An isoleucine flanked by methionines on the face of a helix distinguished the site studied here, a hydrophobic patch with an acidic rim on a carrier domain-containing protein from Actinomycetes. The binder was a 126-residue nanobody.

Target sequence, possibly a single domain: MSATTPAPVASSAPWDPRFEQVLRGALRLLSPGDVLAPDTCLSAAGMDSMSTIDTLMQLEDIYEVTFPDDRLTGETFATPGALWAVLGELRAAG

Starting nanobody: DVQLVESGGGLVQAGGSLRLSCAASGFTSSDDESYWGRQAPGKGREWVSGIDDEDGQTAYASSVKGRFTISRDNAKNTLYLQMNNLKPEDTALYYCVKVVILKDDDGGETSFKIYWGQGTQVTVSS

In silico complex, binder last:
């Protein structure tokens, strides 16, 4: 397989497209052309407590995981990188 | 003892109305957030509406805006969802969600805990 493609993957992102679509749906201050980086501050990009819960519901359904109580913290939902890392741990444990 | 009990679901014709209730007990914090969610057959959970305990601000999913109204009676510790102009696509198990903000043991990090109701079935016939 010799898949050298310059544009389509944007595979430097550490997460798959479903994760990004869920976050962009919650980030009302992020323009469609803005980059969602692993260190983007989610609250500054428009995530609030209501959209945090919506995001949680969608991620648990899509990835078939359940966030344990000790992971429901401000640190987990601070950045896309932190959230994806916790999600990855939950998927590996399952 | 923490409990969330939904009621008010049932079978209704398209265009009709229902009012759902969620009685909460055992909660002592005023920092709670309250939401309604739903899950249609064969689909994932969908956030429907929320209300901020502090300032009473409300938000709605675009699919229900203008038809559903969330409200709260703090004296009865009860959350309501008034559903008008119901459509067959509103058919789902409707459940209330309560999010309690918790102070961490270290005093520097905030966490939260989510309580889910069992749900009440709403079926809208065409």
């Amino acid at each position: 397989m010799s898949a050298t493609t310059p544009a389509p993957v944007a595979s430097s992102a550490p997460w798959d497209p479903r994760f990004e679509q869920v976050l962009r749906g919650a980030l009302r201050l992020l323009s469609p052309g803005d980059v969602l980086a692993p260190d983007t501050c989610l609250s500054a990009a428009g995530m609030d407590s209501m959209s945090t819960i919506d995001t949680l519901m969608q991620l648990e359904d899509i990835y078939e995981v359940t966030f344990p109580d000790d992971r429901l913290t401000g640190e987990t939902f601070a950045t896309p990188g932190a959230l994806w890392a916790v999600l990855g741990e939950l998927r590996a444990a399952g | 003892d923490v409990q969330l009990v939904e009621s008010g679901g049932g079978l209704v014709q398209a265009g009709g109305s229902l009012r759902l209730s969620c009685a909460a007990s055992g909660f002592t914090s005023s920092d709670d957030e309250s939401y309604w969610g739903r899950q249609a057959p064969g689909k994932g959970r969908e956030w429907v509406s929320g209300i901020d305990d502090e300032d009473g601000q409300t938000a709605y999913a675009s699919s229900v805006k203008g038809r559903f109204t969330i409200s709260r009676d703090n004296a009865k510790n009860t959350l309501y969802l008034q559903m008008n102009n119901l459509k067959p696509e509103d058919t789902a198990l409707y459940y209330c969600v309560k999010v309690v903000i918790l102070k961490d043991d270290d005093g520097g990090e905030t966490s939260f805990k989510i309580y889910w109701g069992q749900g009440t079935q709403v079926t809208v016939s065409s």

All structures and verdicts on binding came from computation, not measurement. Numbering ran sequentially along each chain, without an antibody scheme. Each variant was compared with its parent, the best design so far, and its changes were inherited only if it was predicted to be better.

For Phe112→Ser, the bottom line was far poorer predicted binding. This CDR3 phenylalanine had rested against the target's Leu72, Thr73 and Phe77 while forming a main-chain hydrogen bond with Leu72. With serine, no reliable complex emerged, suggesting that a small polar group could not replace the ring on this largely nonpolar surface.

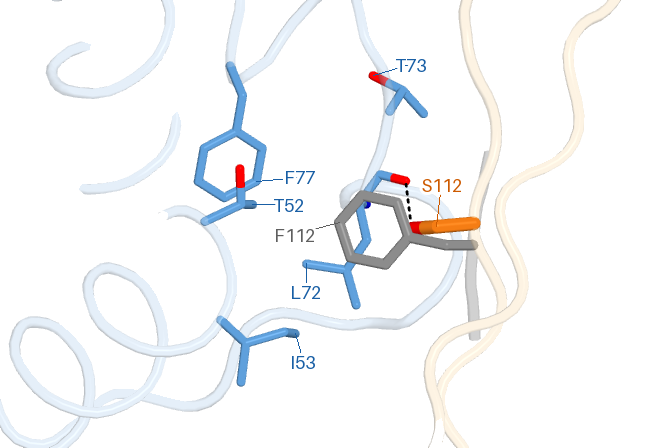
Phe112→Ser, with the old side chain gray, the new one orange, and target residues including Leu72, Thr73 and Phe77 blue. Dashes in these pictures mark polar contacts in a single prediction; the text goes by what most predictions agree on, which may be fewer bonds.

Phe112→Val with Lys113→His seemed to hurt modelled binding severely. Valine is hydrophobic but much shorter than phenylalanine, and mostly uncharged histidine is ill suited to the salt bridge that lysine had made with target Asp69. Either loss could have mattered, and the nanobody could not be placed with confidence.

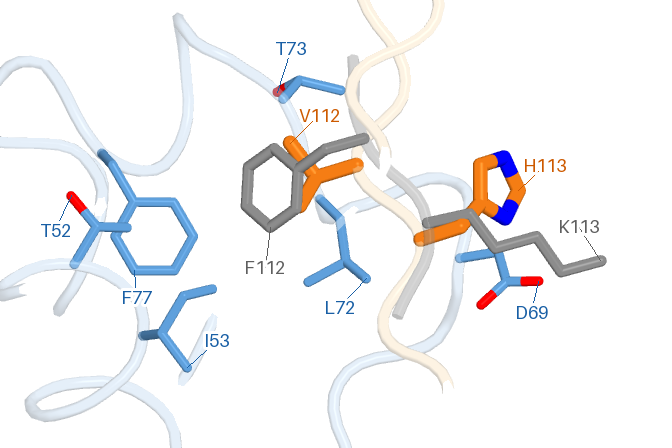
Phe112→Val and Lys113→His, laid onto the parent's pose near target Asp69, Leu72 and Phe77.

Gly50→Gln with Phe112→Leu probably made a much worse binder, according to the prediction. Glutamine added bulk in CDR2 where glycine had only grazed target Met50, while leucine removed the flat aromatic face from CDR3. No dependable arrangement was found to help separate these effects.

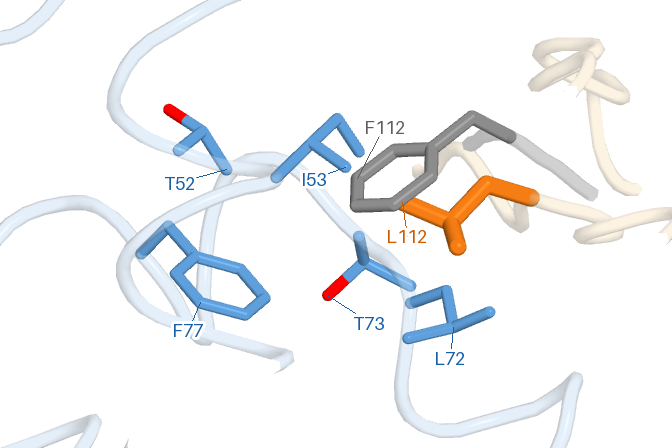
Phe112→Leu, laid onto the parent's pose near target Ile53, Leu72 and Phe77.

The result of Tyr35→Phe with Thr110→Leu was improved predicted binding, and this variant became the parent. In CDR1, tyrosine had hydrogen-bonded to the backbone of target Ser49 and touched Met50 and Ile53. Phenylalanine instead lay against Ile53 and Met57, a setting that plausibly suited a ring without a hydroxyl, and the binder's Phe112 now reached Ile53 too. Leu110 kept the main-chain hydrogen bond to target Gly74, which needs no particular side chain.

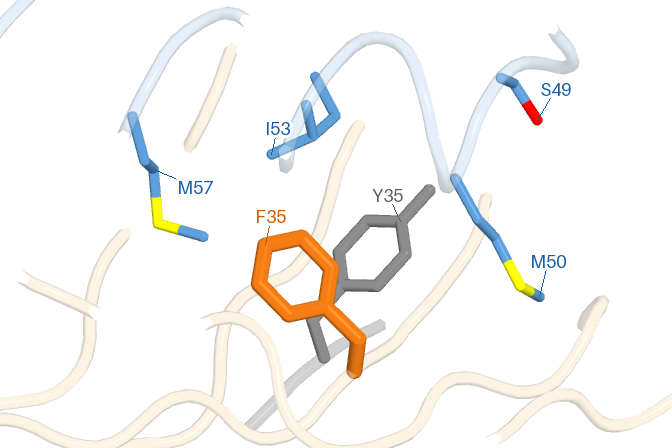
Tyr35→Phe beside target Ser49, Met50, Ile53 and Met57.

Ile51→Leu with Glu109→Lys seemed not to matter for computed binding, and neither was retained. Binder position 51 stayed at the fringe of target Met50. In CDR3, lysine removed a negative charge near target Glu75 and hydrogen-bonded to Ser49, but this apparently favorable exchange brought the pair no net benefit.

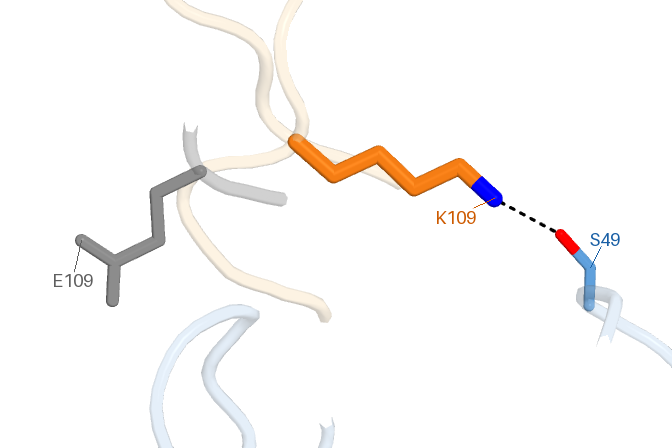
Glu109→Lys near target Ser49, with the parent laid onto the new pose.

Gly50→Ser with Phe112→Val was predicted to give a far weaker binder. The parent's ring had nestled among target Thr52, Ile53, Leu72 and Phe77, whereas its Gly50 scarcely met the target. The variant had no convincing bound position, as with the earlier valine substitution, which pointed to the missing ring as the likelier cause.

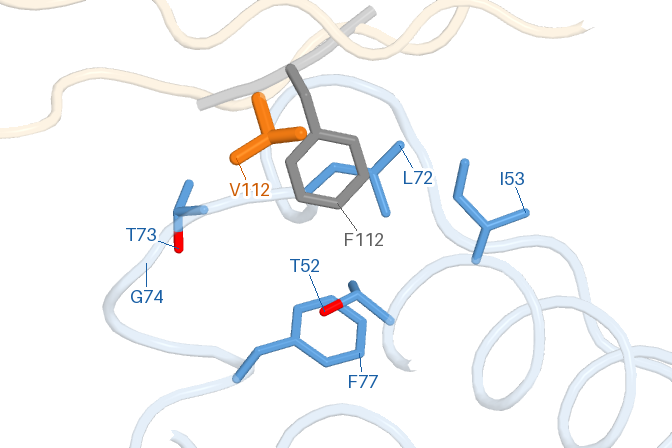
Phe112→Val beside target Thr52, Ile53, Leu72 and Phe77.

Phe35→Tyr alone came down to poorer predicted binding. The restored tyrosine hydrogen-bonded to the backbone of target Met50 and packed against Met50 and Ile53, leaving Met57. The binder's framework Arg45 also lost Met57 and its salt bridge to target Asp61. This reversal isolated the preference for phenylalanine, perhaps because the hydrogen bond did not repay the cost of taking a hydroxyl out of water.

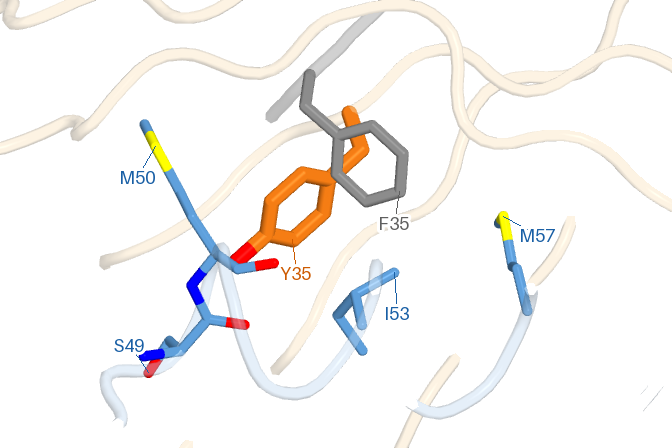
Phe35→Tyr beside target Met50, Ile53 and Met57.

Thr28→Asn with Phe35→Tyr appeared to weaken modelled binding. Binder position 28 had no lasting contact in either form. Tyrosine bonded to the backbones of target Ser49 and Met50 but again gave up Met57, so it was probably sufficient to explain the decline.

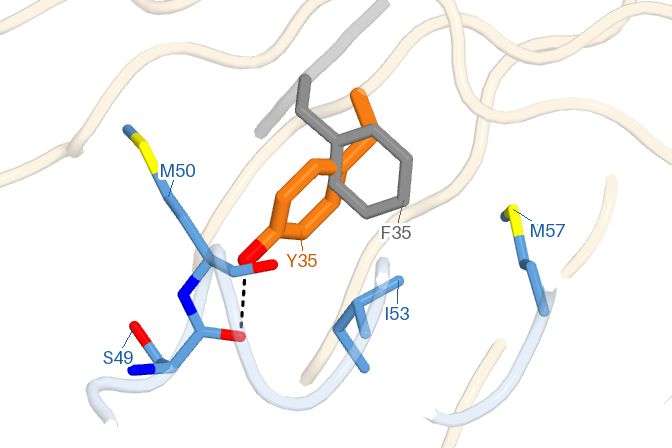
Phe35→Tyr with target Ser49, Met50, Ile53 and Met57.

Asp52→Trp yielded what was probably a worse binder in the computation. The CDR2 aspartate had only brushed target Met50, whereas tryptophan packed against Met50 and Asp48 and hydrogen-bonded to the latter. Elsewhere, binder Arg45 lost its bonds to target Asp61. The bulky ring may have won its local contacts by disturbing the overall fit.

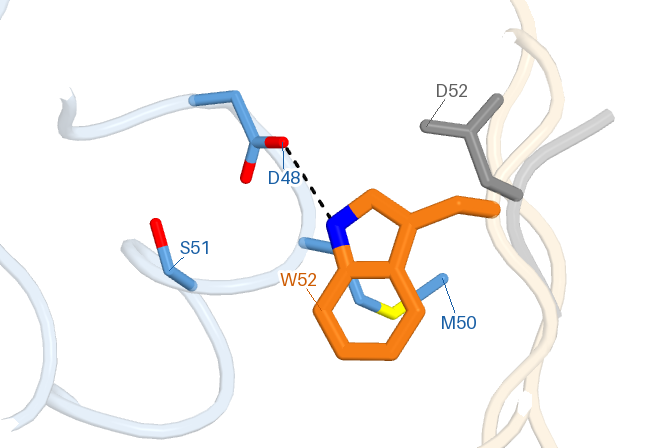
Asp52→Trp near target Asp48, Met50 and Ser51, with the parent laid onto the new pose.

The verdict on Phe112→Leu with Lys113→Arg was much poorer predicted binding. Arginine preserved the positive charge that had paired with target Asp69, yet no trustworthy complex resulted. Suspicion therefore fell mainly on leucine, which presumably could not fill the ring's place between target Ile53, Leu72 and Phe77.

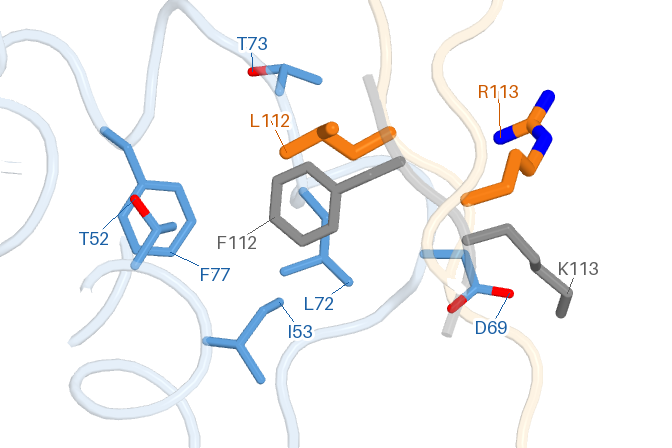
Phe112→Leu and Lys113→Arg near target Ile53, Asp69, Leu72 and Phe77.

Ile101→Arg with Glu109→Leu seemed to help computed binding, and both CDR3 changes were carried forward. Arginine reached target Ser49, where isoleucine had lacked a stable partner. Leucine settled against target Gly74 and removed the like charge near Glu75. Added packing and reduced repulsion may both have contributed, although removing that charge had not sufficed in the Lys109 variant.

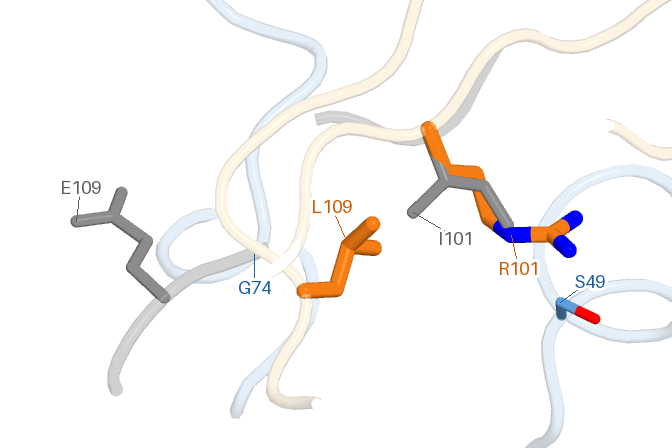
Ile101→Arg and Glu109→Leu near target Ser49 and Gly74, with the parent laid onto the new pose.

Ile51→Gln with Leu110→Thr was expected to make a worse binder. Position 51 still skimmed target Met50, and position 110 kept its main-chain bond to target Gly74, so the local contacts offered no explanation. Binder Arg101 did lose target Ser49, and Arg45 its bonds to target Asp61, hinting at an indirect effect.

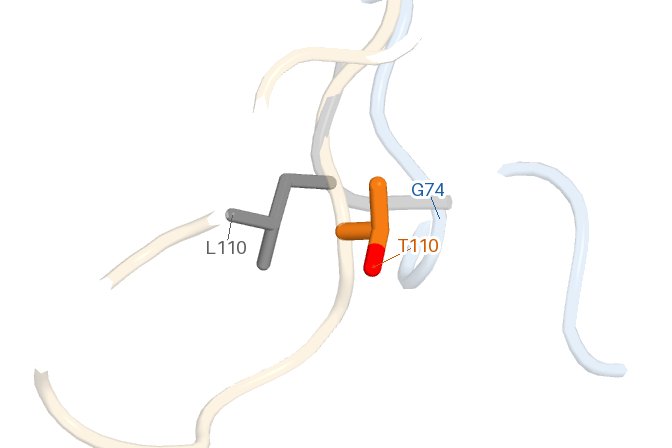
Leu110→Thr beside target Gly74.

For Phe35→Trp with Val99→Leu, the outcome was a large fall in predicted binding. Both enlarged side chains still touched target Ile53, but position 35 no longer met Met57. Crowding around the isoleucine was a reasonable inference, though neither change was tested alone.

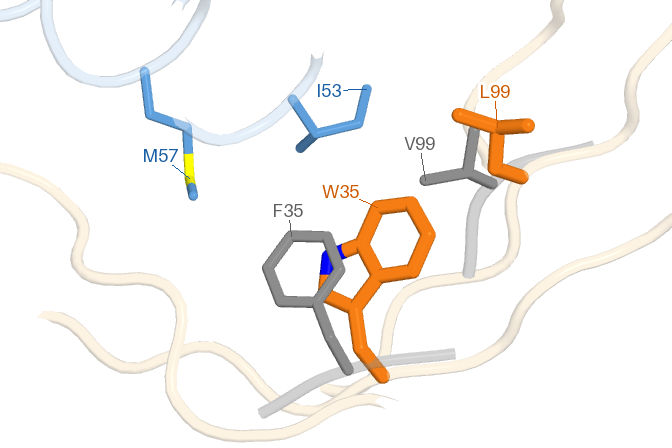
Phe35→Trp and Val99→Leu beside target Ile53 and Met57.

Asp52→Phe with Ser111→Asn appeared to damage modelled binding greatly. Phenylalanine gained packing against target Met50, but asparagine lost serine's contact with target Thr73, and binder Arg45 shed interactions with Met57 and Asp61. Once more, an aromatic residue at position 52 added contact within a less favorable design.

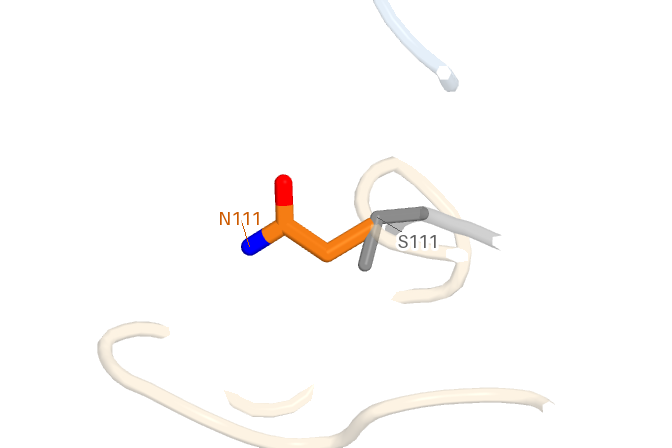
Ser111→Asn, with the parent laid onto the new pose and no target residue near enough to draw.

Ile114→Leu probably made a better binder, by prediction, and supplied the new parent. This CDR3 residue kept target Ile53 and released Leu72, while the binder's framework Trp47 gained contact with Ile53. Moving the side-chain branch outward may have seated the target helix more comfortably. Binder Arg45 lost interactions with Met57 and Asp61 here too, so their loss alone was unlikely to explain the earlier declines.

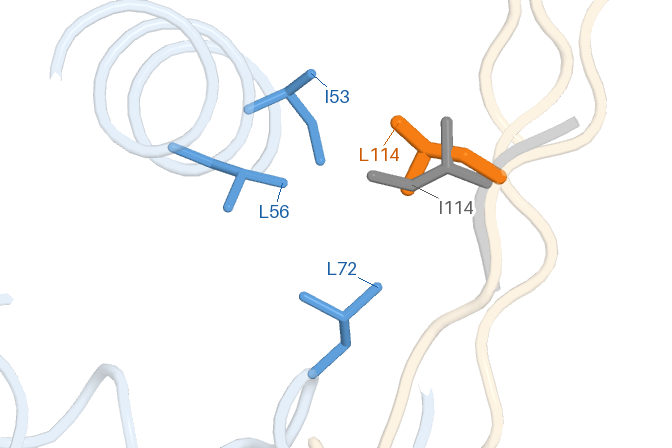
Ile114→Leu beside target Ile53, Leu56 and Leu72.

Phe35→Tyr with Val99→Ala amounted to far poorer predicted binding. Tyrosine again traded target Met57 for Met50, and alanine lost valine's contact with Ile53, presumably being too short. Binder Trp47 also parted from Met50.

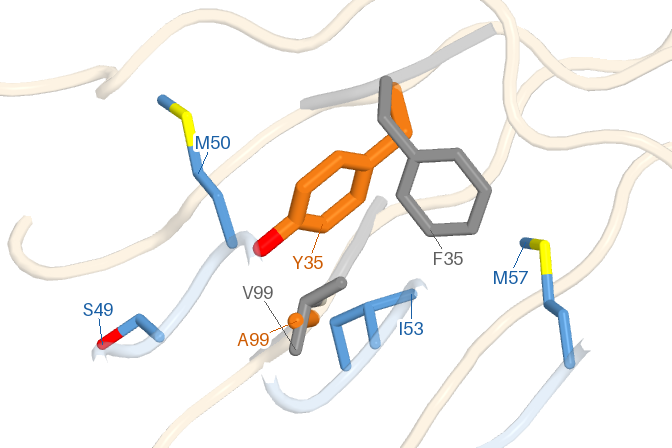
Phe35→Tyr and Val99→Ala near target Met50, Ile53 and Met57.

Phe35→Tyr with Gln57→His seemed to hurt computed binding badly. Binder position 57, in CDR2, remained marginal to target Met50. Tyrosine made the same trade of methionines, and binder Trp47 lost both Met50 and Ile53, which suggested looser packing along the target helix.

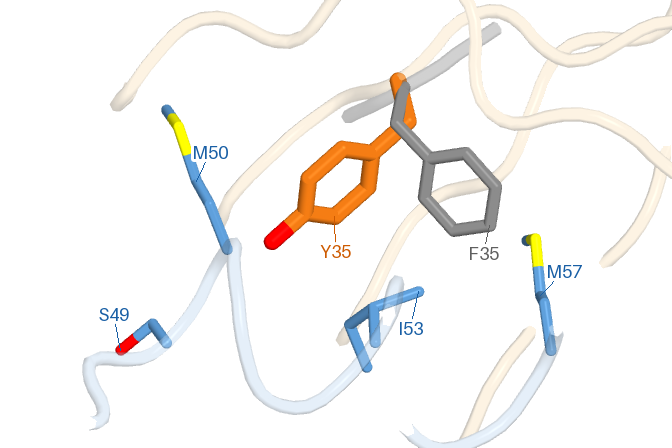
Phe35→Tyr near target Ser49, Met50, Ile53 and Met57.

The best design combined Tyr35→Phe, Ile101→Arg, Glu109→Leu, Thr110→Leu and Ile114→Leu. Its interface was modelled with confidence, and it was predicted to bind far better than the starting nanobody.

Final sequence: DVQLVESGGGLVQAGGSLRLSCAASGFTSSDDESFWGRQAPGKGREWVSGIDDEDGQTAYASSVKGRFTISRDNAKNTLYLQMNNLKPEDTALYYCVKVVRLKDDDGGLLSFKLYWGQGTQVTVSS

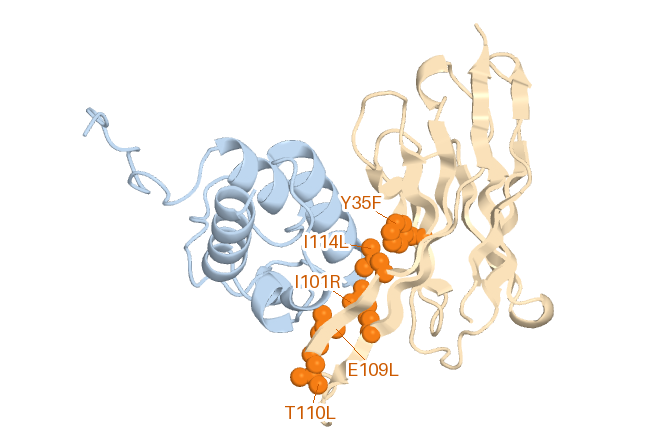
The final complex, with the target pale blue, the binder pale orange and side chains differing from the start as orange spheres.

Overall, the predictions favored a closely fitted hydrophobic surface over target Ile53 and Met57, supplied by the binder's Phe35, Trp47, Val99, Leu114 and Trp116. Single changes supported phenylalanine over tyrosine at 35 and leucine over isoleucine at 114. They were complemented by the ring of Phe112, set against target Leu72 and Phe77, and every variant lacking it fared far worse. Around that ring, the preferred CDR3 made main-chain bonds to target Leu72 and Gly74, placed Leu109 on Gly74 and Ser111 on Thr73, and paired positive Lys113 with Asp69, although these contributions were never isolated. The predictions argued against a hydroxyl at binder position 35 and aromatic bulk at 52 and, less certainly, against enlarging 35 or resizing 99. On this target, they rewarded side chains of matching shape more consistently than additional hydrogen bonds.